Mutating a nanobody against a plasmid stabilization system protein

Target, a plasmid stabilization system protein: MSFQVRLNKKIRSILFSLPRSHQVRIGGLIDKLSENPYPSKARFVAISSANFDIKKCKGHQTRFRVQLGEYRLIYEVDEPNQLVLILKLDTRGDAY

Starting nanobody (numbered sequentially, without an antibody scheme): QVQLQESGGGLVQPGGSLRLSCTASESTGRILFMGWYRQISGKERELVARIYPALGVTDYSDSVKGRFTITRDNTKNTVYLQMNSLKRGDTAVYYCNALVLVETEFQHIWGQGTQVTVSS

Co-folded model of the target and the binder:
């Protein structure tokens, strides 16, 4: 059984404004989160284009972050409802 | 909502070729990618090939590079997997797969699967 992944209108807009390589990587991330939204345990994988550095957010049991080059994606897992909510997609250089 | 119609599987000798096709029904969302996974008996399901239609990008597993080609018919929401130089190790059930974003919800859509058997 897979997880349903959702975002909001603001994050959708950011996603489709990203460079091509980032959009491809995020597509792969959505695939990974749908199957297993948790950090991978020890497993040898010969080659994976979908290898993601997922870390749990401090002070939260169900909130995680993924570094995607210049961007950071934060999501929350609602396991009882089989749902992943993308909460934030930080565009770190945009404060200028 | 979105449904996938698959065709093209079958029995073929080693070295032979097959072409799989997969058509997505009408969609009110944006297709992020379409492609194929396969499940070799006794193994986990694995990615074979995918195409990101809006970006014109394709991705292949290492085990099929150079032998399989995924293409899209822009007019029909249809993708094709041309499988050449087939080996006995390619025997598997091949599942068409699409990721579609409808408004703010990603939908992961799977076909029913198509058996490909490479045997003498």
């Amino acid at each position: 059984m897979s997880f349903q992944v959702r975002l909001n209108k603001k994050i959708r807009s950011i996603l489709f404004s990203l460079p091509r390589s980032h959009q491809v990587r995020i597509g792969g991330l959505i695939d990974k989160l749908s199957e297993n939204p948790y950090p991978s345990k020890a497993r040898f994988v010969a080659i994976s284009s979908a290898n993601f550095d997922i870390k749990k957010c401090k002070g939260h049991q169900t909130r995680f972050r993924v570094q995607l080059g210049e961007y950071r994606l934060i999501y929350e897992v609602d396991e009882p409802n089989q749902l992943v909510l993308i909460l934030k997609l930080d565009t770190r250089g945009d404060a200028y | 909502q979105v449904q996938l119609q698959e065709s093209g599987g079958g029995l073929v000798q080693p070295g032979g070729s097959l072409r799989l096709s997969c058509t997505a029904s009408e969609s009110t969302g944006r297709i992020l990618f379409m492609g194929w996974y396969r499940q070799i008996s006794g193994k986990e399901r694995e990615l074979v090939a995918r195409i990101y239609p809006a970006l014109g990008v394709t991705d292949y597993s290492d085990s099929v590079k150079g032998r399989f080609t995924i293409t899209r018919d822009n007019t029909k929401n249809t993708v094709y997997l041309q499988m050449n130089s087939l080996k006995r190790g390619d025997t598997a059930v091949y599942y068409c797969n699409a990721l579609v974003l409808v408004e703010t919800e990603f939908q992961h859509i799977w076909g029913q699967g198509t058996q490909v058997t490479v045997s003498s």

All structures and effects described here are computed predictions, with no experimental measurements behind them.

1. The first mutant combined R50E and L99E. Nanobody R50, in CDR2, had formed a salt bridge with target D31, and L99, in CDR3, had rested against target I30. The pair was predicted to diminish binding sharply. No reliable pose emerged, plausibly because one glutamate faced another acid and the other put charge against a hydrophobic side chain.

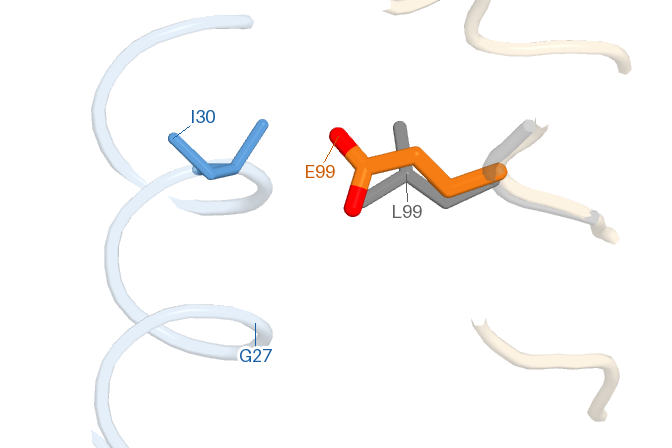
L99E overlaid on the earlier pose near target G27 and I30, with the old side chain gray, the new one orange and target residues blue. Only one of the repeated predictions is pictured each time, with dashes for its possible hydrogen bonds; only those that persist from model to model count as bonds in the text.

2. Again from the starting design, R50Y replaced the partner of target D31, and F106V changed a CDR3 residue that lay against target V5, L7 and I30 while hydrogen-bonding to V5 backbone to backbone. This was computed to be highly unfavorable, with no dependable placement. Tyrosine cannot form the salt bridge, and valine probably left the hydrophobic patch underfilled.

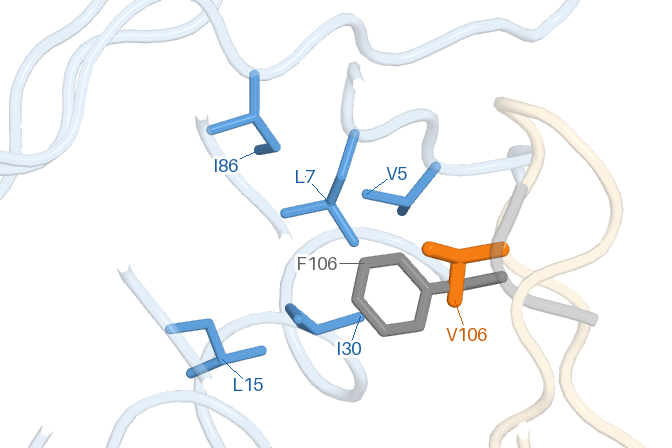
F106V with target V5, L7, L15, I30 and I86.

3. D59A removed a CDR2 hydrogen bond to target S49, while F106M replaced the ring on target V5, L7 and I30. The mutant was predicted to destabilize the complex severely, and its pose was uncertain. Methionine is hydrophobic but flexible, so it may be a poor substitute for a flat ring, although the lost hydrogen bond could also matter.

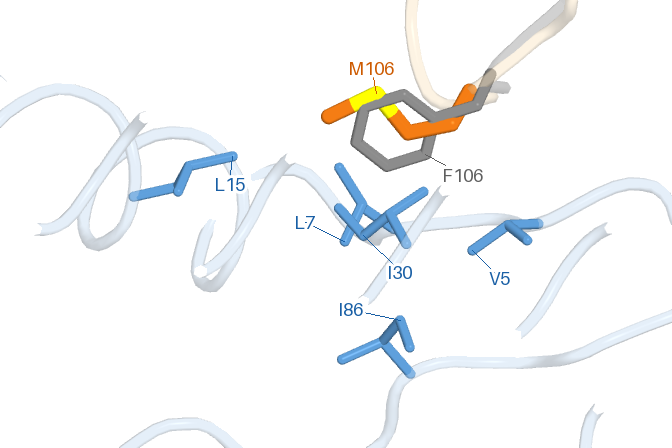
F106M among target V5, L7, L15, I30 and I86.

4. Y52I and V57R altered two CDR2 residues touching target V24, with Y52 also hydrogen-bonded to its backbone. Together they were expected to hurt badly. The model could not settle on a pose. Isoleucine lacks the hydroxyl, and arginine may have been unwelcome so near target R20.

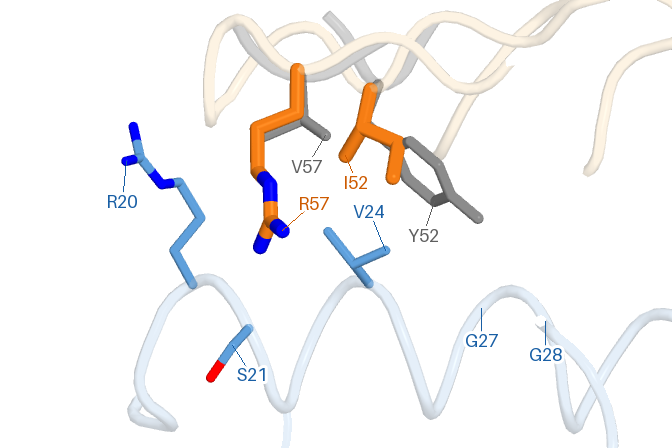
Y52I and V57R overlaid on the earlier pose near target R20, S21 and V24.

5. R30M changed a CDR1 residue leaning on target F16. Alongside it, T104Q changed a CDR3 residue that touched target L7, N8 and K9 and shared a backbone hydrogen bond with L7. The combination was predicted to be very damaging, leaving no trustworthy pose. Threonine's branched side chain favors an extended backbone, which glutamine may have supported less well.

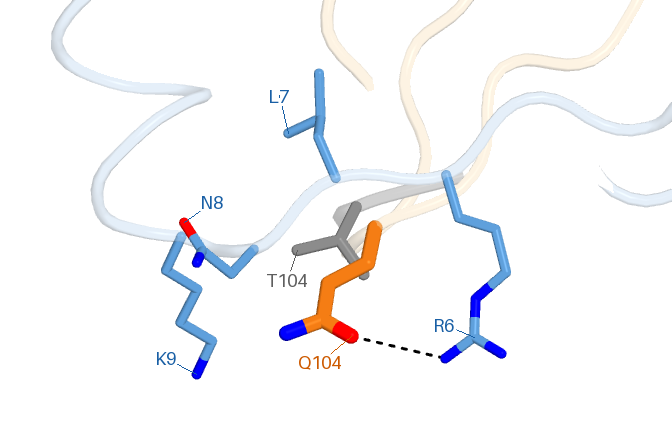
T104Q beside target R6, L7, N8 and K9.

6. R50H was paired with L101E, affecting the salt bridge to target D31 and a CDR3 leucine lying on target R12 and F16. Binding was predicted to diminish greatly, and no convincing complex formed. Histidine is short and mostly neutral, while glutamate, despite the nearby arginine, presumably suited F16 poorly.

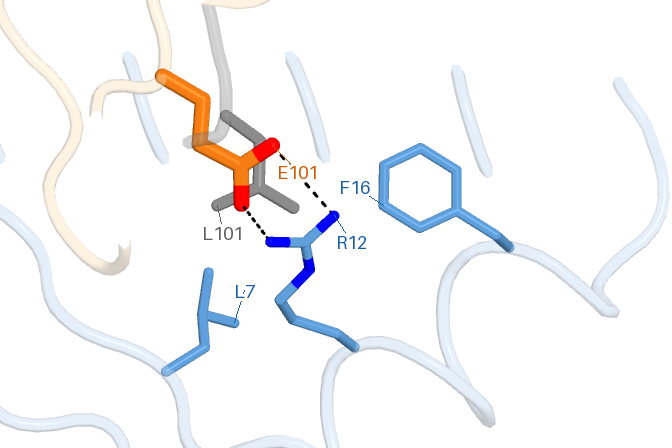
L101E near target L7, R12 and F16.

7. F33Y added a hydroxyl to the CDR1 ring covering target G27 and D31, and L101K replaced the leucine on target R12 and F16. The result was computed to be strongly unfavorable, with the pose unresolved. Lysine could have repelled R12, and the hydroxyl may have crowded the target helix.

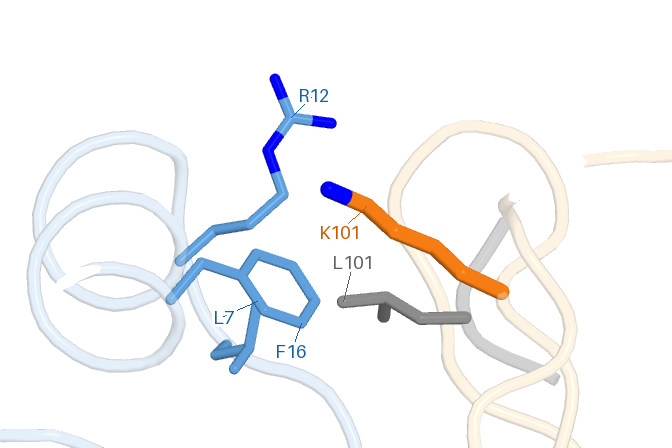
L101K overlaid on the earlier pose near target L7, R12 and F16.

8. E105V and F106I changed CDR3 neighbors. E105 had touched target Q4 and R6, hydrogen-bonding to Q4, and F106 had covered target V5, L7 and I30. This mutant was expected to hurt considerably and gave no credible pose. Either the missing hydrogen bond or isoleucine's shorter reach could have been responsible.

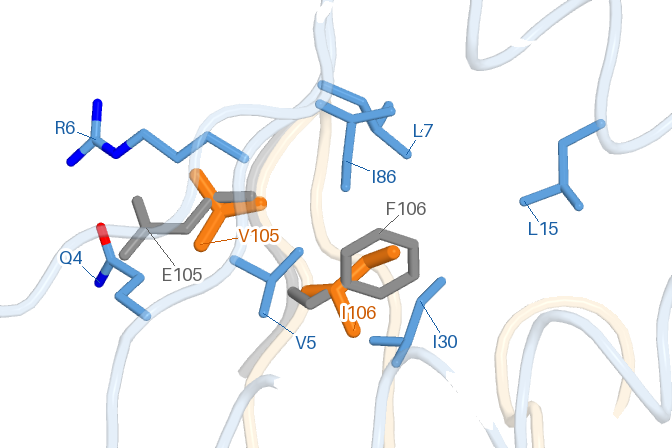
F106I and E105V with target Q4, V5, R6, L7 and I30.

9. Next came T104V with E105V, at the positions contacting target L7, N8 and K9, and target Q4 and R6, respectively. The pair was predicted to boost binding and became the running best. V104 kept the backbone bond to L7 and touched L7 and K9. V105 still lay against Q4 and R6 without the hydrogen bond, and nanobody H108 gained contact with target I30. Valines favor extended strands, so they may have steadied CDR3 along the target's strand edge. In hindsight, F106I was the likelier problem in mutant 8.

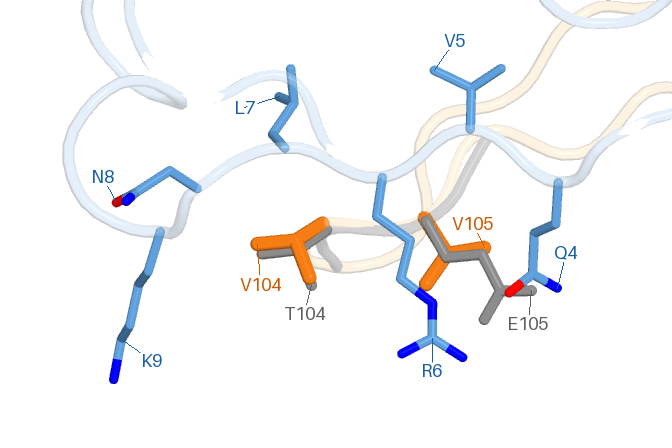
T104V and E105V along target Q4, V5, R6, L7, N8 and K9.

10. On this two-valine background, E103P changed a residue with a backbone hydrogen bond to target R12, and F106A removed the ring from target V5, L7 and I30. They were predicted to destabilize the complex heavily. No firm pose was found. Proline could have distorted the loop, and alanine would leave the hydrophobic patch largely uncovered.

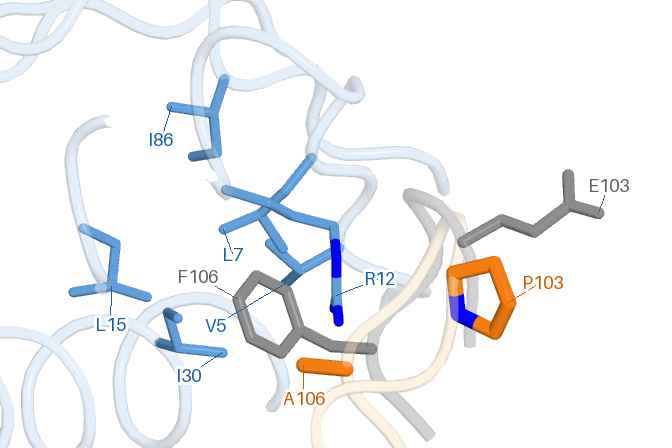
F106A and E103P near target V5, L7, R12 and I30.

11. R30S shortened the residue on target F16, and V105F enlarged the one on target Q4 and R6. The mutant was predicted to be severely damaging and could not be placed reliably. Serine offers F16 little surface, while phenylalanine gives up valine's compact branching, but the cause remained unclear.

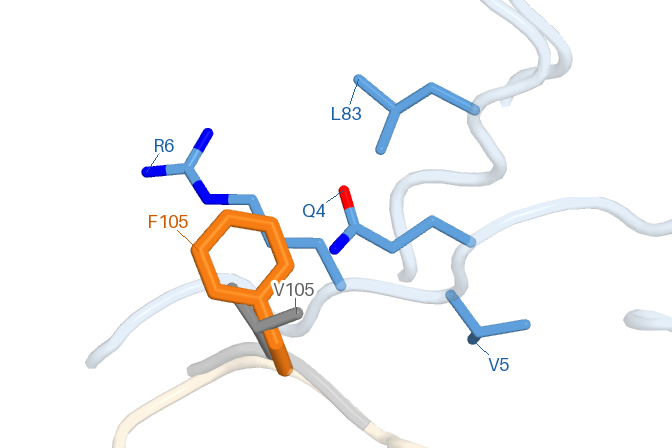
V105F beside target Q4, V5, R6 and L83.

12. F106W enlarged the ring on target V5, L7 and I30. It came with H108D, at a histidine that touched target I30 and hydrogen-bonded to D31. This pairing was computed to be very unfavorable, without a well-defined pose. Aspartate probably repelled D31, and tryptophan may have been too bulky.

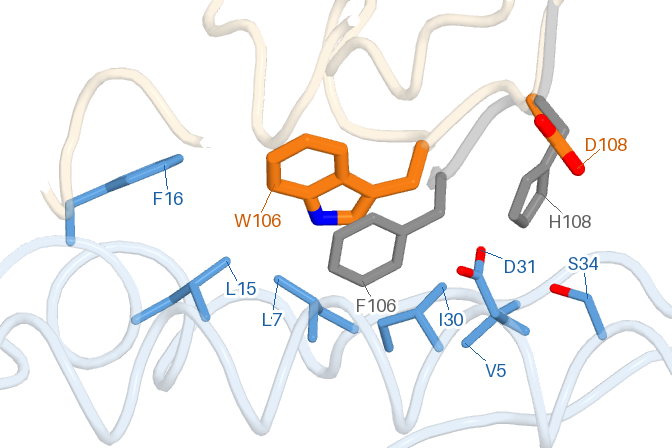
F106W and H108D overlaid on the earlier pose near target V5, L7, I30, D31 and S34.

13. R30Y put a ring where arginine had met target F16, and F106I again altered the contact with target V5, L7 and I30. Predicted binding diminished steeply, and the pose was unreliable. Every substitution at 106 had fared this way, suggesting a need for phenylalanine's shape, though none was made alone.

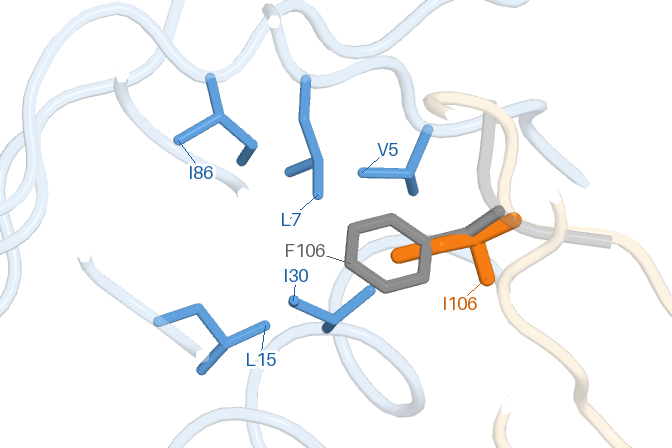
F106I with target V5, L7, L15, I30 and I86.

14. R30F changed the contact with target F16, while V104T restored threonine against target L7 and K9. The mutant was expected to hurt, so the running best stood. F30 still touched F16, and T104 retained valine's contacts, including the backbone bond to L7. The contacts therefore did not explain the decline.

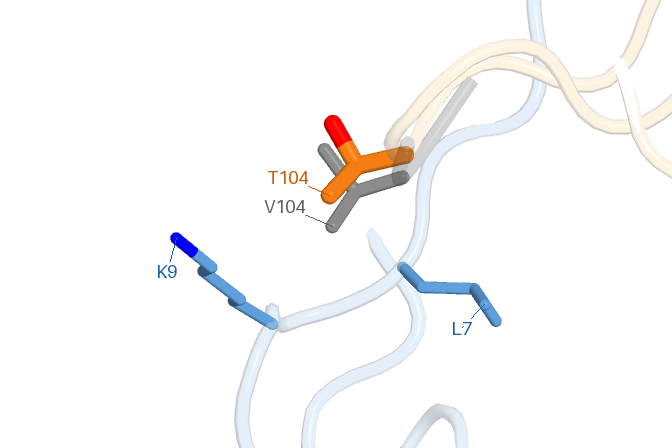
V104T next to target L7 and K9.

15. L32F changed a CDR1 leucine resting on target F16, and V57T changed a CDR2 valine that by then touched target R20 and V24. The pair was predicted to stabilize the complex greatly and became the running best. F32 reached target L15 and G27 as well as F16, whereas T57 only grazed V24. Nanobody A54, L55 and L99 gained contacts with target R20, S21 and G27, respectively, while L55, L101 and H108 lost those with target Q23, L7 and I30. The larger ring plausibly filled the space between target helices, although neither mutation was isolated.

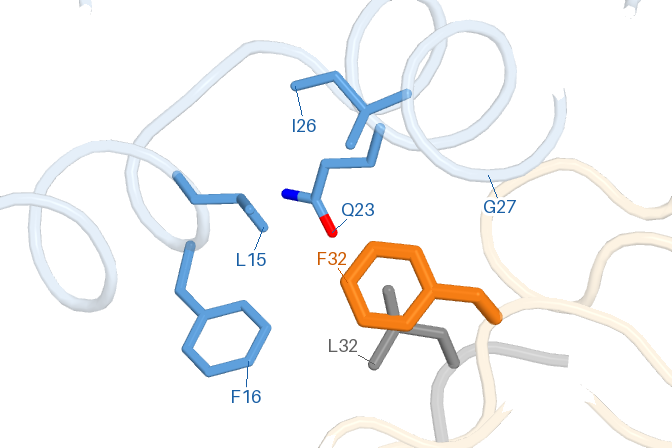
L32F among target L15, F16, Q23, I26 and G27.

16. With F32 and T57 carried forward, L99F enlarged the residue on target G27 and I30, and V104G removed the side chain then touching target L7, N8 and K9. This was predicted to be highly damaging. G104 kept only the backbone bond, and F99 met target I30 and D31 but left G27. Nanobody F32 picked up target Q23, while F33 lost G27 and L55 lost R20. Glycine probably loosened the loop, and the added ring may have displaced its neighbors.

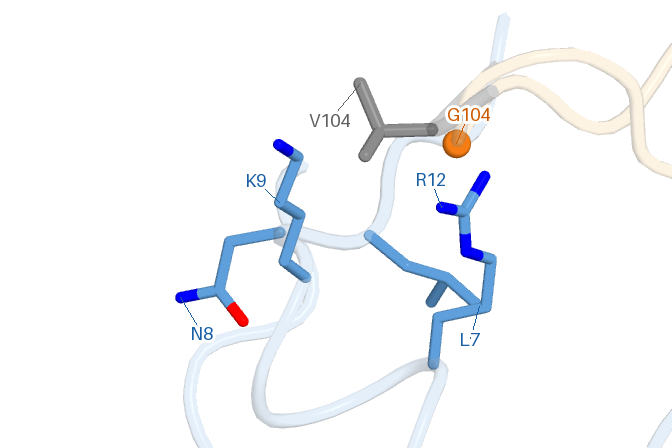
V104G near target L7, N8, K9 and R12.

17. Y52T replaced a tyrosine that lay on target V24 and now hydrogen-bonded to target S48, while V104D put an acid against target L7, N8 and K9. The mutant was computed to be far less favorable than the running best. The pose shifted, and T52 made no consistent contact. D104 kept the backbone bond and formed a salt bridge with target R12, which apparently could not repay the packing lost at both positions.

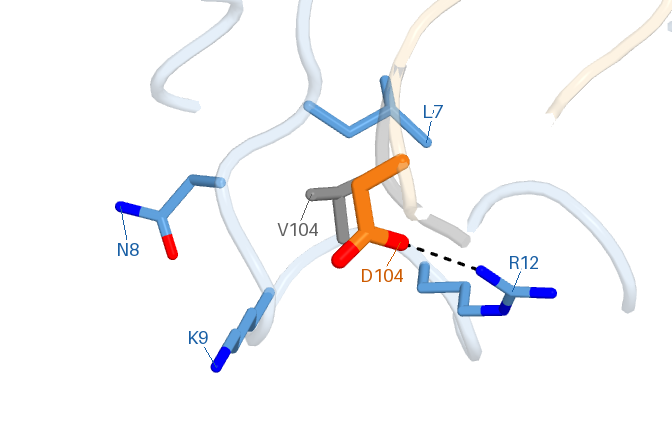
V104D near target L7, N8, K9 and R12.

18. R30T and F32M changed two CDR1 residues on target F16, with F32 also reaching target L15 and G27. They were expected to hurt substantially. T30 kept its F16 contact, but M32 merely brushed target Q23, pointing to the missing ring as the likelier cause.

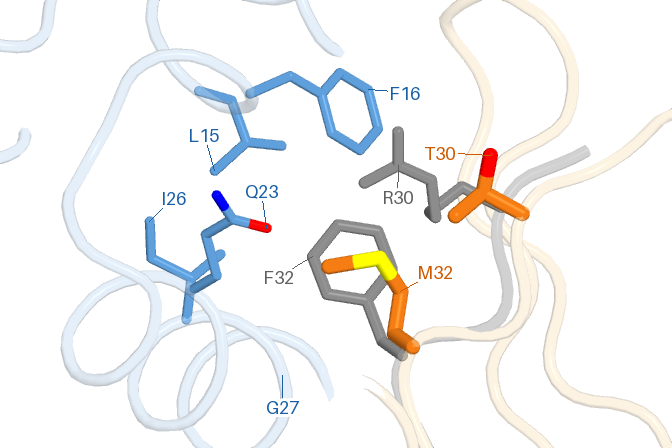
F32M and R30T near target L15, F16, Q23, I26 and G27.

The best design overall was mutant 15, carrying L32F, V57T, T104V and E105V. It was predicted to bind far better than the starting nanobody, with a confidently modelled interface.

Final sequence: QVQLQESGGGLVQPGGSLRLSCTASESTGRIFFMGWYRQISGKERELVARIYPALGTTDYSDSVKGRFTITRDNTKNTVYLQMNSLKRGDTAVYYCNALVLVEVVFQHIWGQGTQVTVSS

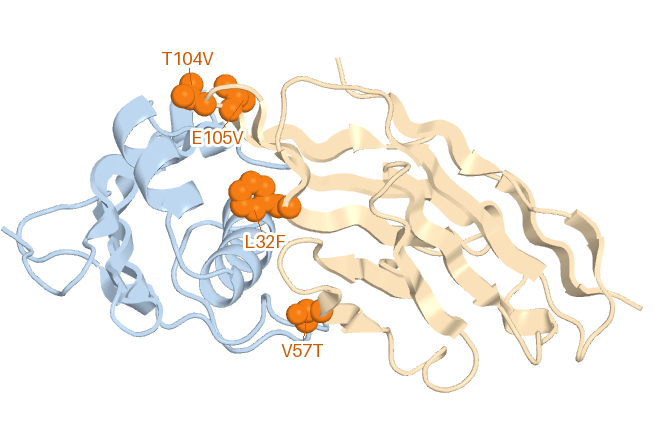
The final complex, with the target pale blue, the nanobody pale orange and the side chains that differ from the start as orange spheres.

Since mutations always came in pairs, individual preferences remained inferences. The predictions favored a CDR3 bonded backbone to backbone with target V5 and L7, with compact, branched valines at nanobody positions 104 and 105 and phenylalanine at 106 covering target V5, L7 and I30. On the target helices, they favored rings at nanobody 32 and 33 around target G27, leucines at 99 and 101 against target I30 and F16, and tyrosine at 52 against target V24. Target D31 was best served by nanobody R50 and H108.

The predictions argued against acids facing target D31, charges replacing the two leucines, glycine or aspartate at 104, and trading the rings at 32, 52 or 106 for smaller side chains. No mutant that replaced nanobody R30 came out ahead, although the contacts did not show why.